Scientist: The binder covers a patch of histidine-rich loops, exposed prolines, aromatic rings and basic side chains on a NUDIX hydrolase from Pseudomonadota.

The target sequence is: MKGHLPVSCGTLVVNPAGQLLLCHVTHTPKWDIPKGMQDEGETTLEAAMRELREEAGIAFDADRFTDLGLFDYRPDKRLHLYLVRSGDELASLDHLVCTSFFPHHQTGDETPEVDAYRWVERSQLAKLCWPRMAQRLTALEW

The starting 63-residue minibinder is: GADDLTPEELFEVVRAYYEKYMDRPDLADEFEDLTIEEFIESFEWLEENYGVDVEEAKKLLNQ

This is the structural model for those sequences.
């Protein structure tokens, strides 16, 4: 009954050198694309755009996104993925900021869900990403 | 220390950490896919960077 599963929506941002933007998942040794769960009332594109803004501070117009499709991911959720090709606006990642927070487990202070950004090669995905995500990203054309 | 835990116990420590202290069961689920070697590296990373206390974590396994 996979059609009833919630959908996480994410964006592959690819620079002119063909490198993929990854975000460090705070409090883990892993990296991921900017993504998050579709909210009620959102299209999958709207969710992907919102998560890109929230997790990386990046805003592209809707016409920049290429729909890559809906994929199986885990028994309890699916992925809908989009592609955006970046230009000079992301030549530096120093201005990127995450505005999506959770409370720090010891202090209660707001902790960003993402705390670092990097451009990576396809060959680095297996070491940096969760295994299911690495498999998915490696298999896609981008 | 971590070297007195079986791989299964170490996984349960990591799962408890993300589910109980972090309120991030989504992250706990992702750790299930790791190999034993990746799992040990992840625990060492957590210990180095976030000070995961092995003795406190063992208490979680006994609850």
């Amino acid at each position: 009954m996979k059609g009833h599963l919630p959908v996480s929506c994410g964006t592959l941002v690819v620079n002119p050198a063909g490198q993929l933007l990854l975000c460090h998942v705070t409090h883990t040794p892993k990296w991921d694309i900017p993504k998050g769960m579709q909210d009620e009332g959102e299209t999958t594109l709207e969710a992907a755009m919102r998560e890109l803004r929230e997790e990386a501070g990046i805003a592209f117009d809707a016409d920049r996104f290429t729909d890559l499709g809906l994929f199986d991911y885990r028994p309890d959720k699916r992925l809908h993925l989009y592609l955006v090709r970046s230009g000079d606006e992301l030549a530096s990642l120093d201005h990127l900021v995450c505005t999506s927070f959770f409370p720090h487990h010891q202090t209660g202070d707001e902790t960003p869900e993402v705390d670092a950004y990097r451009w990576v090669e396809r060959s680095q995905l297996a070491k940096l990403c969760w295994p299911r995500m690495a498999q998915r990203l490696t298999a896609l054309e981008w | 220390g971590a070297d007195d835990l079986t791989p299964e116990e170490l996984f349960e420590v990591v799962r408890a950490y993300y589910e109980k202290y972090m309120d991030r069961p989504d992250l706990a689920d992702e750790f299930e896919d790791l190999t034993i070697e990746e799992f040990i590296e992840s625990f060492e990373w957590l210990e180095e960077n976030y000070g995961v206390d092995v003795e406190e974590a063992k208490k979680l396994l006994n609850q």

Colleague: Every structure and outcome here is computed, and none has been confirmed by experiment.

Scientist: The first step is E32R with L34P. Binder Glu32 forms a salt bridge with target Arg74, and binder Leu34 rests on target Pro131. Tell me plainly whether this helps or harms predicted binding.

Colleague: It harms it greatly, and no reliable bound arrangement emerges. Arginine probably repels target Arg74, while proline may distort the loop after helix 2.

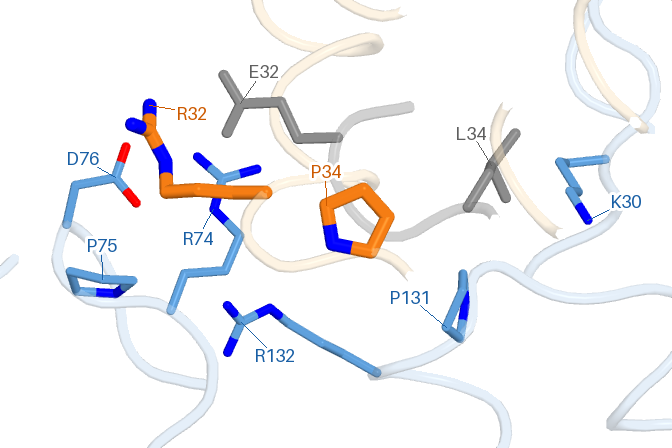
E32R and L34P near target Arg74 and Pro131, with old side chains gray, new ones orange and target residues blue. Only one of the repeated predictions is pictured each time, with dashes for its possible hydrogen bonds; the discussion ignores those that don't recur across predictions.

Scientist: Binder Asp33 bridges target Arg74 and Arg132, and binder Trp45, in helix 3, covers target His24, His27, Thr28 and Pro29. Say whether D33E with W45V hurts or helps modelled binding.

Colleague: It helps, and this becomes the parent sequence. The glutamate bridges only Arg132, the valine keeps all but His24, and binder Glu41 gains target Pro29. A smaller side chain may let the helix settle better, though neither mutation is isolated.

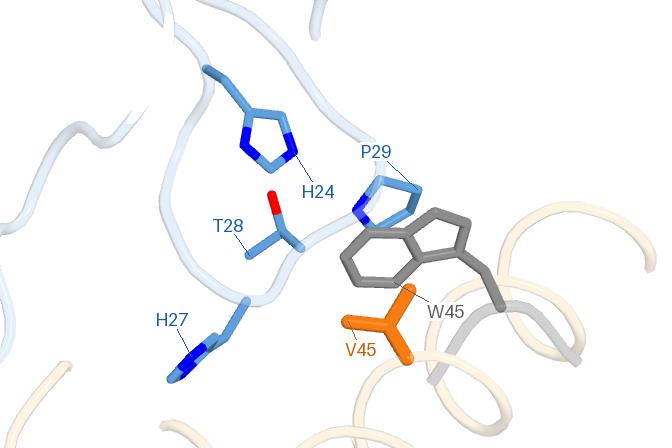
W45V beside target His24, His27, Thr28 and Pro29.

Scientist: Binder Lys20 has no lasting contact, while binder Asn49 touches target His27. Is the K20F, N49V variant predicted to bind more strongly or weakly than the parent sequence?

Colleague: Far more weakly, with no dependable placement. The histidine may prefer a polar neighbor, or an exposed phenylalanine may unsettle helix 1.

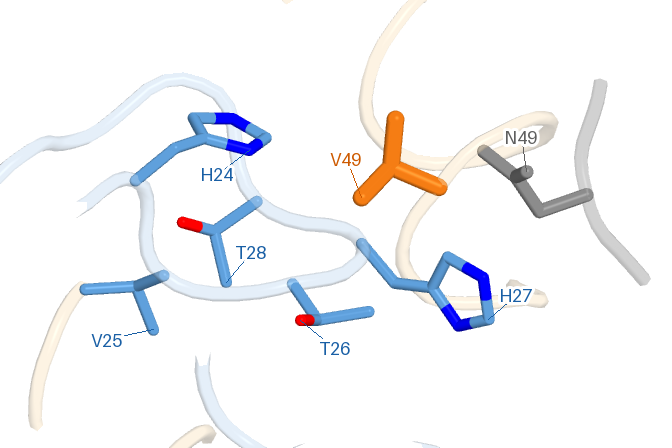
N49V overlaid on the parent's pose, near target His27.

Scientist: In helix 2, binder Asp29's backbone hydrogen-bonds to target Arg74, and binder Glu30 bonds to target Tyr73 and lies against Trp130. What do D29P and E30D do to predicted affinity?

Colleague: They lower it sharply, leaving the pose uncertain. Proline removes a backbone hydrogen-bond donor and aspartate shortens the reach; either could matter.

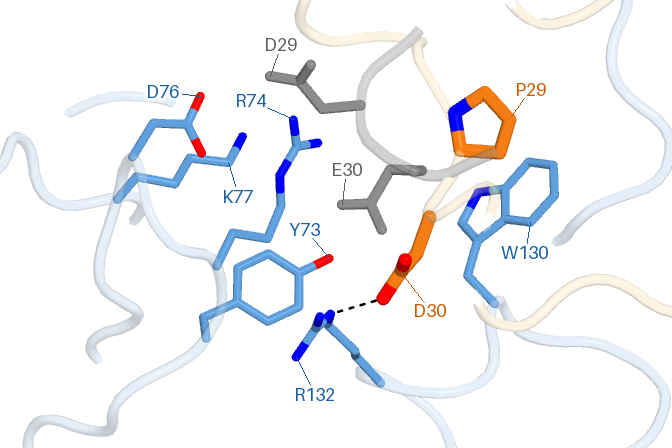
D29P and E30D near target Tyr73, Arg74 and Trp130.

Scientist: Binder Tyr21 contacts target His105, and binder Glu32 pairs with target Arg74. Does Y21H with E32Q help or harm predicted binding?

Colleague: It harms it. Both replacements only graze their partners, although binder Phe31 gains target Thr28. The smaller ring and missing charge are plausible causes.

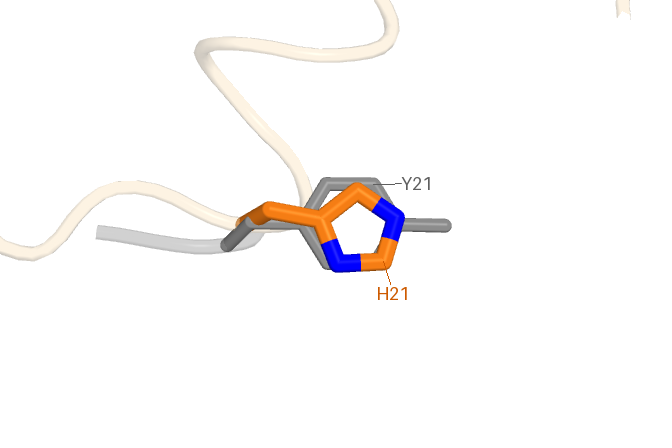
Y21H, with the old binder overlaid on the new pose.

Scientist: Binder Asp3 has no steady partner, and binder Glu33 sits on target Pro131 and bridges Arg132. Say whether D3E with E33D hurts or helps computed binding.

Colleague: It helps, and both enter the parent sequence. The restored aspartate bridges target Arg74 as well as Arg132, and binder Tyr17 gains a hydrogen bond to target His105. Binder Glu3 still lacks a partner, so the double bridge is the likelier explanation, though unproven.

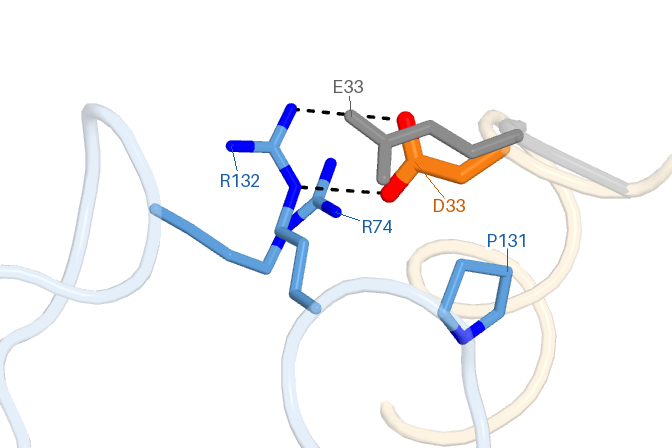
E33D beside target Arg74, Pro131 and Arg132.

Scientist: E32I and D33Y replace both binder acids that bridge target Arg74. Is this variant predicted to be stronger or weaker?

Colleague: Much weaker. The isoleucine makes no stable contact, while the tyrosine lies on target Pro131 and hydrogen-bonds to Arg132. Binder Asp29 and Glu30 take over pairing with target Arg74, apparently without compensating.

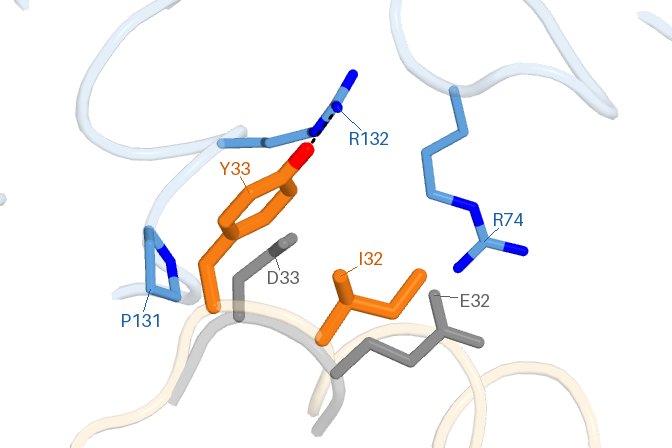
E32I and D33Y near target Arg74, Pro131 and Arg132.

Scientist: Binder Tyr21 leans on target His105, and binder Arg24, in a loop, on target Glu113. What do Y21S and R24Y do to expected affinity?

Colleague: They lower it greatly, and the binder cannot be placed with confidence. Losing a ring beside the histidine and a positive charge near the glutamate could both contribute.

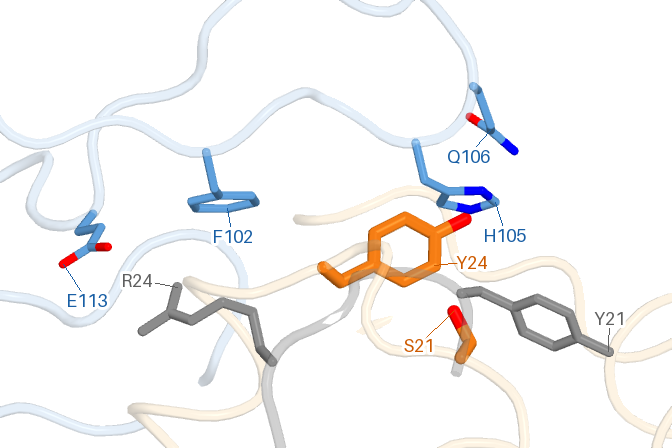
Y21S and R24Y overlaid on the parent's pose, near target His105 and Glu113.

Scientist: Binder Val45 touches target His27 through Pro29. Binder Tyr50 hydrogen-bonds to target His27 and spans His104 through Gln106. Tell me whether V45Y with Y50D helps or harms predicted binding.

Colleague: It harms it badly. The new tyrosine keeps valine's partners. The aspartate still makes hydrogen bonds but loses packing against target His104 and Gln106, and binder Asn49 leaves target His27. Polar bonds may be a poor substitute for a broad ring here.

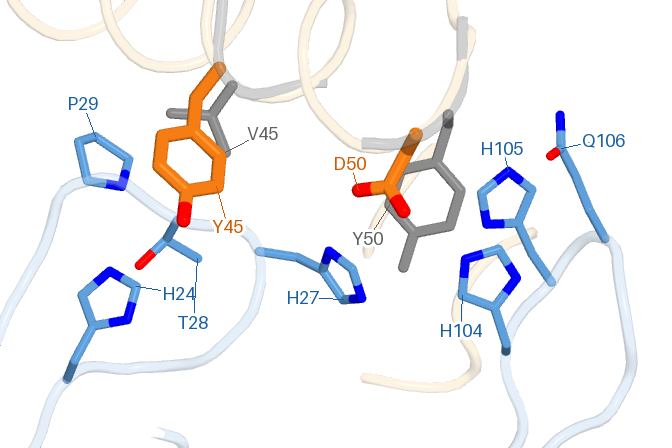
V45Y and Y50D near target His27, Pro29 and His105.

Scientist: Binder Glu30 bonds to target Tyr73, and binder Tyr50 to target His27. Does E30L with Y50E hurt or help modelled binding?

Colleague: It hurts severely, and no trustworthy complex results. Leucine's side chain cannot hydrogen-bond and glutamate has no ring, so two anchors may fail together.

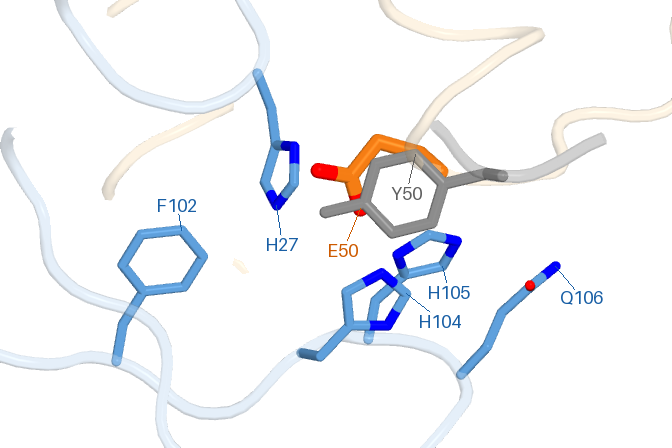
Y50E near target His27, His104, His105 and Gln106.

Scientist: Binder Leu34 covers target Trp130 and Pro131, and binder Glu38 bridges target Lys30. Is L34T with E38N predicted to be stronger or weaker than the parent sequence?

Colleague: Far weaker. The threonine only brushes Pro131, and the asparagine trades the salt bridge for a hydrogen bond. Those losses probably outweigh a new bridge from binder Glu30 to target Lys77.

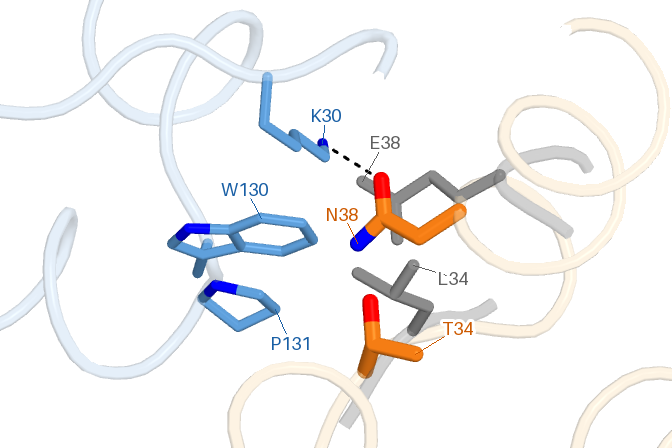
L34T and E38N near target Lys30, Trp130 and Pro131.

Scientist: Binder Phe31 sits against target Trp130, and binder Glu38 pairs with target Lys30. What do F31Y and E38R do to computed affinity?

Colleague: They lower it steeply, with the pose unresolved. Arginine likely repels the lysine, and the added hydroxyl may be awkward to bury.

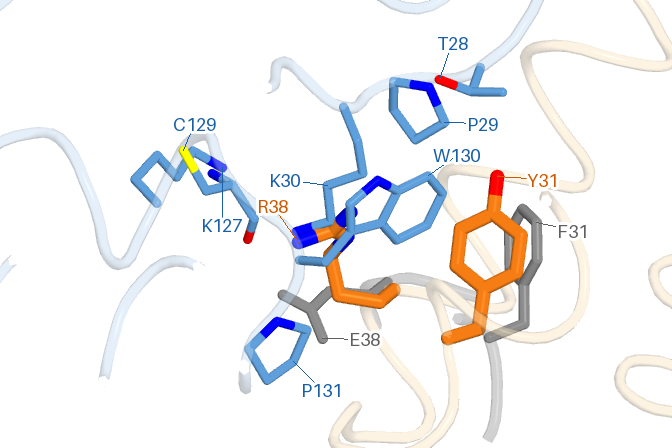
F31Y and E38R overlaid on the parent's pose, near target Lys30 and Trp130.

Scientist: Y21K and R24H change the binder residues touching target His105 and Glu113. Plainly, do they help or harm predicted binding?

Colleague: They harm it greatly. The lysine still reaches His105, but the new histidine only skims target Phe102 and Glu113, and binder Tyr17 loses its hydrogen bond. A flexible chain may support this patch less well than tyrosine.

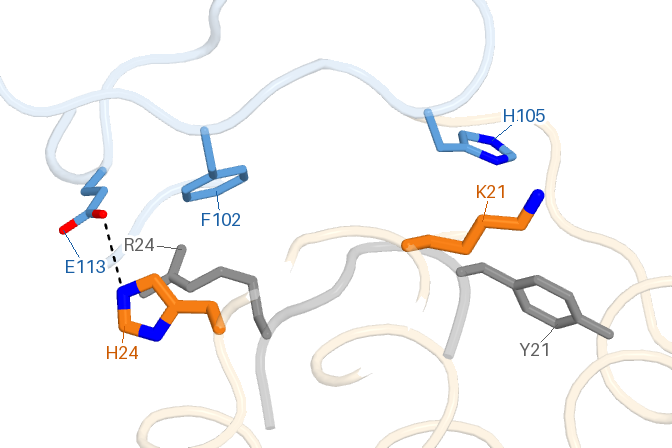
Y21K and R24H near target Phe102, His105 and Glu113.

Scientist: Binder Glu38 bridges target Lys30, and binder Tyr50 spans the target's histidine loops. Say whether E38D with Y50N hurts or helps expected binding.

Colleague: It hurts a great deal. The aspartate keeps the bridge, while the asparagine bonds to target His105 but loses His27 and His104. That suggests the missing ring matters more.

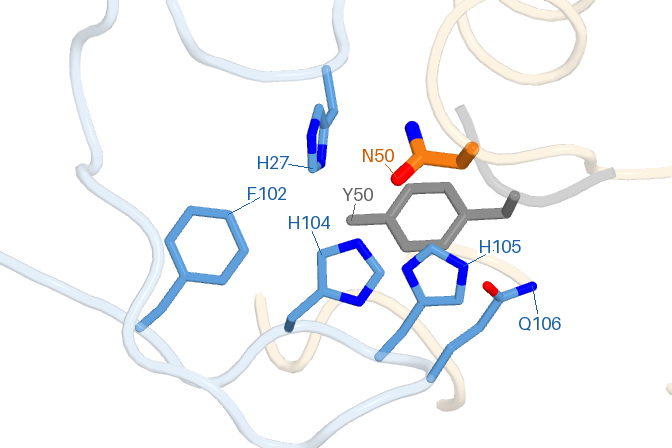
Y50N near target His27, His104 and His105.

Scientist: Binder Tyr17 bonds to target His105, and binder Glu38 to target Lys30. Is Y17N with E38I a stronger or weaker binder in the predictions?

Colleague: Much weaker, without a credible docking position. Asparagine may fall short of the histidine, and isoleucine cannot form a salt bridge.

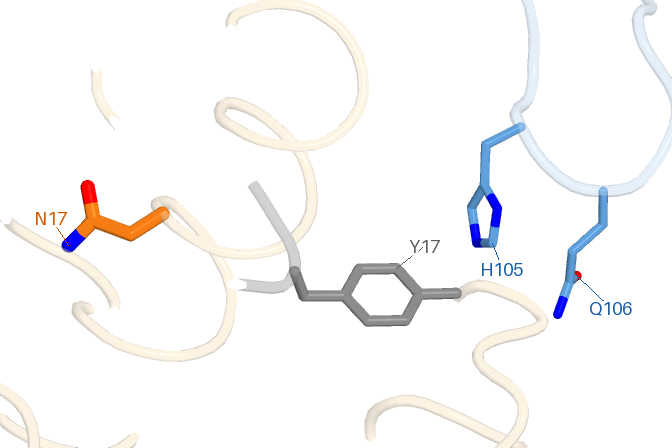
Y17N overlaid on the parent's pose, near target His105 and Gln106.

Scientist: Binder Ser42 touches target Pro29, and binder Val45 touches target His27 through Pro29. What do S42N and V45W do to predicted affinity?

Colleague: They lower it sharply. Both keep their partners, but binder Glu41 loses target Pro29 and binder Leu34 loses target Trp130, while binder Met22 gains contacts. The added bulk may shift the whole binder.

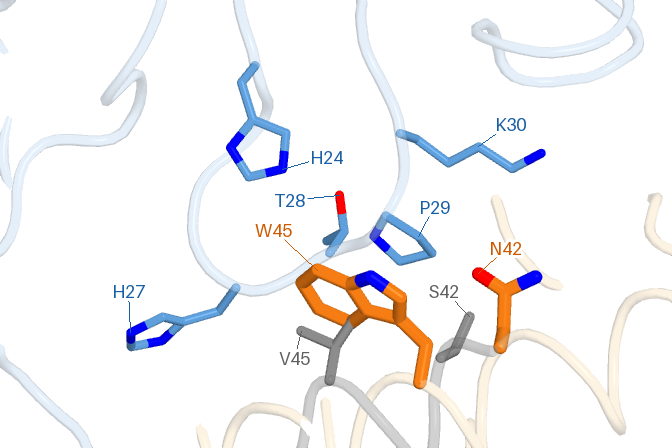
S42N and V45W near target His27, Thr28 and Pro29.

Scientist: Binder Asp29 contacts target Arg74, close to the target's like-charged Asp76, and binder Ser42 touches target Pro29. Does D29E with S42V help or harm modelled binding?

Colleague: It helps, and both join the parent sequence. The longer glutamate keeps those neighbors and adds a salt bridge to target Lys77. The valine stays on Pro29, whose nonpolar ring may suit it better than serine. Either could explain the gain.

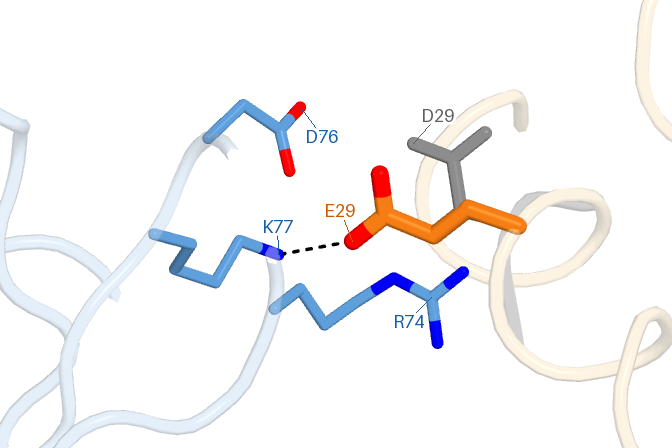
D29E near target Arg74, Asp76 and Lys77.

Scientist: Binder Tyr17 bonds to target His105, and binder Val45 lies along the target's His27 loop. Say whether Y17Q with V45W hurts or helps predicted binding.

Colleague: It hurts badly. The glutamine finds no lasting partner. The tryptophan keeps the loop contacts, but binder Glu41 loses target Pro29 and binder Glu30 loses target Tyr73, again suggesting that bulk displaces the binder.

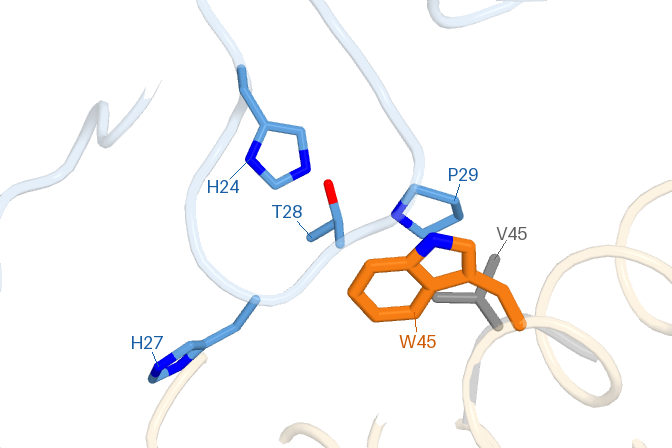
V45W near target His27 and Pro29, with the old binder overlaid on the new pose.

Scientist: Binder Tyr18 bonds to the backbone of target His27 and touches Thr28, while binder Glu30 bonds to target Tyr73. Is Y18K with E30D predicted to be stronger or weaker?

Colleague: Far weaker. The lysine holds no steady contact. The aspartate keeps target Trp130 but swaps Tyr73 for Arg74, while binder Glu32 loses its bridge and binder Tyr17 leaves target His105. Both the lost ring and the shorter acid may be responsible.

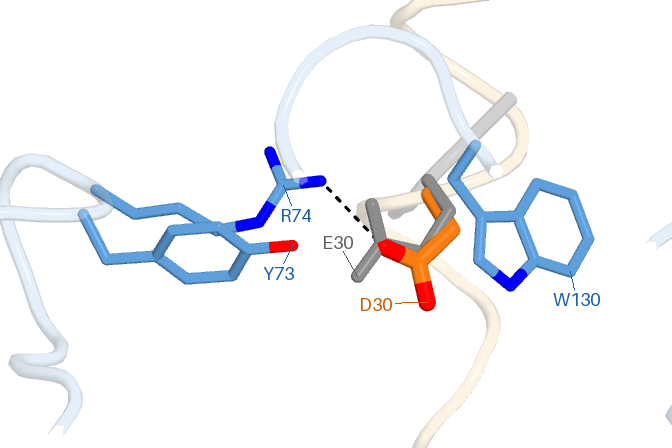
E30D near target Tyr73, Arg74 and Trp130.

Scientist: Which design comes out best overall?

Colleague: The one carrying D3E, D29E, S42V and W45V. It has a confidently modelled interface and is predicted to bind far better than the start.

Its sequence is: GAEDLTPEELFEVVRAYYEKYMDRPDLAEEFEDLTIEEFIEVFEVLEENYGVDVEEAKKLLNQ

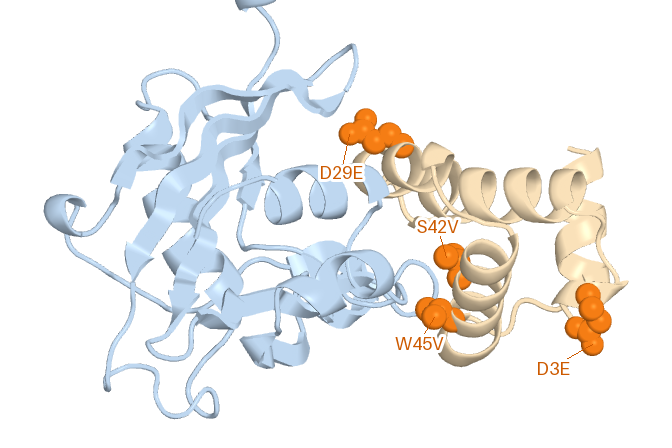
The final complex, with the target pale blue, the binder pale orange and side chains that differ from the start as orange spheres.

Scientist: What does this target want from a binder?

Colleague: The mutations come in pairs, so individual preferences are inferences. The predictions favor acids facing the target's basic residues: binder Glu29 for Lys77, Glu32 for Arg74, Asp33 for both Arg74 and Arg132, and Glu38 for Lys30. Length seems to matter too, as with binder Glu30 reaching target Tyr73.

They also favor tyrosines at binder positions 17, 18, 21 and 50 against the histidine loops, nonpolar binder Phe31 and Leu34 on target Trp130, and compact valines at binder positions 42 and 45 over target Pro29. They argue against removing or reversing those acidic charges, replacing the tyrosines with smaller or flexible polar residues, putting proline at 29 or 34, and placing a bulky ring at 45.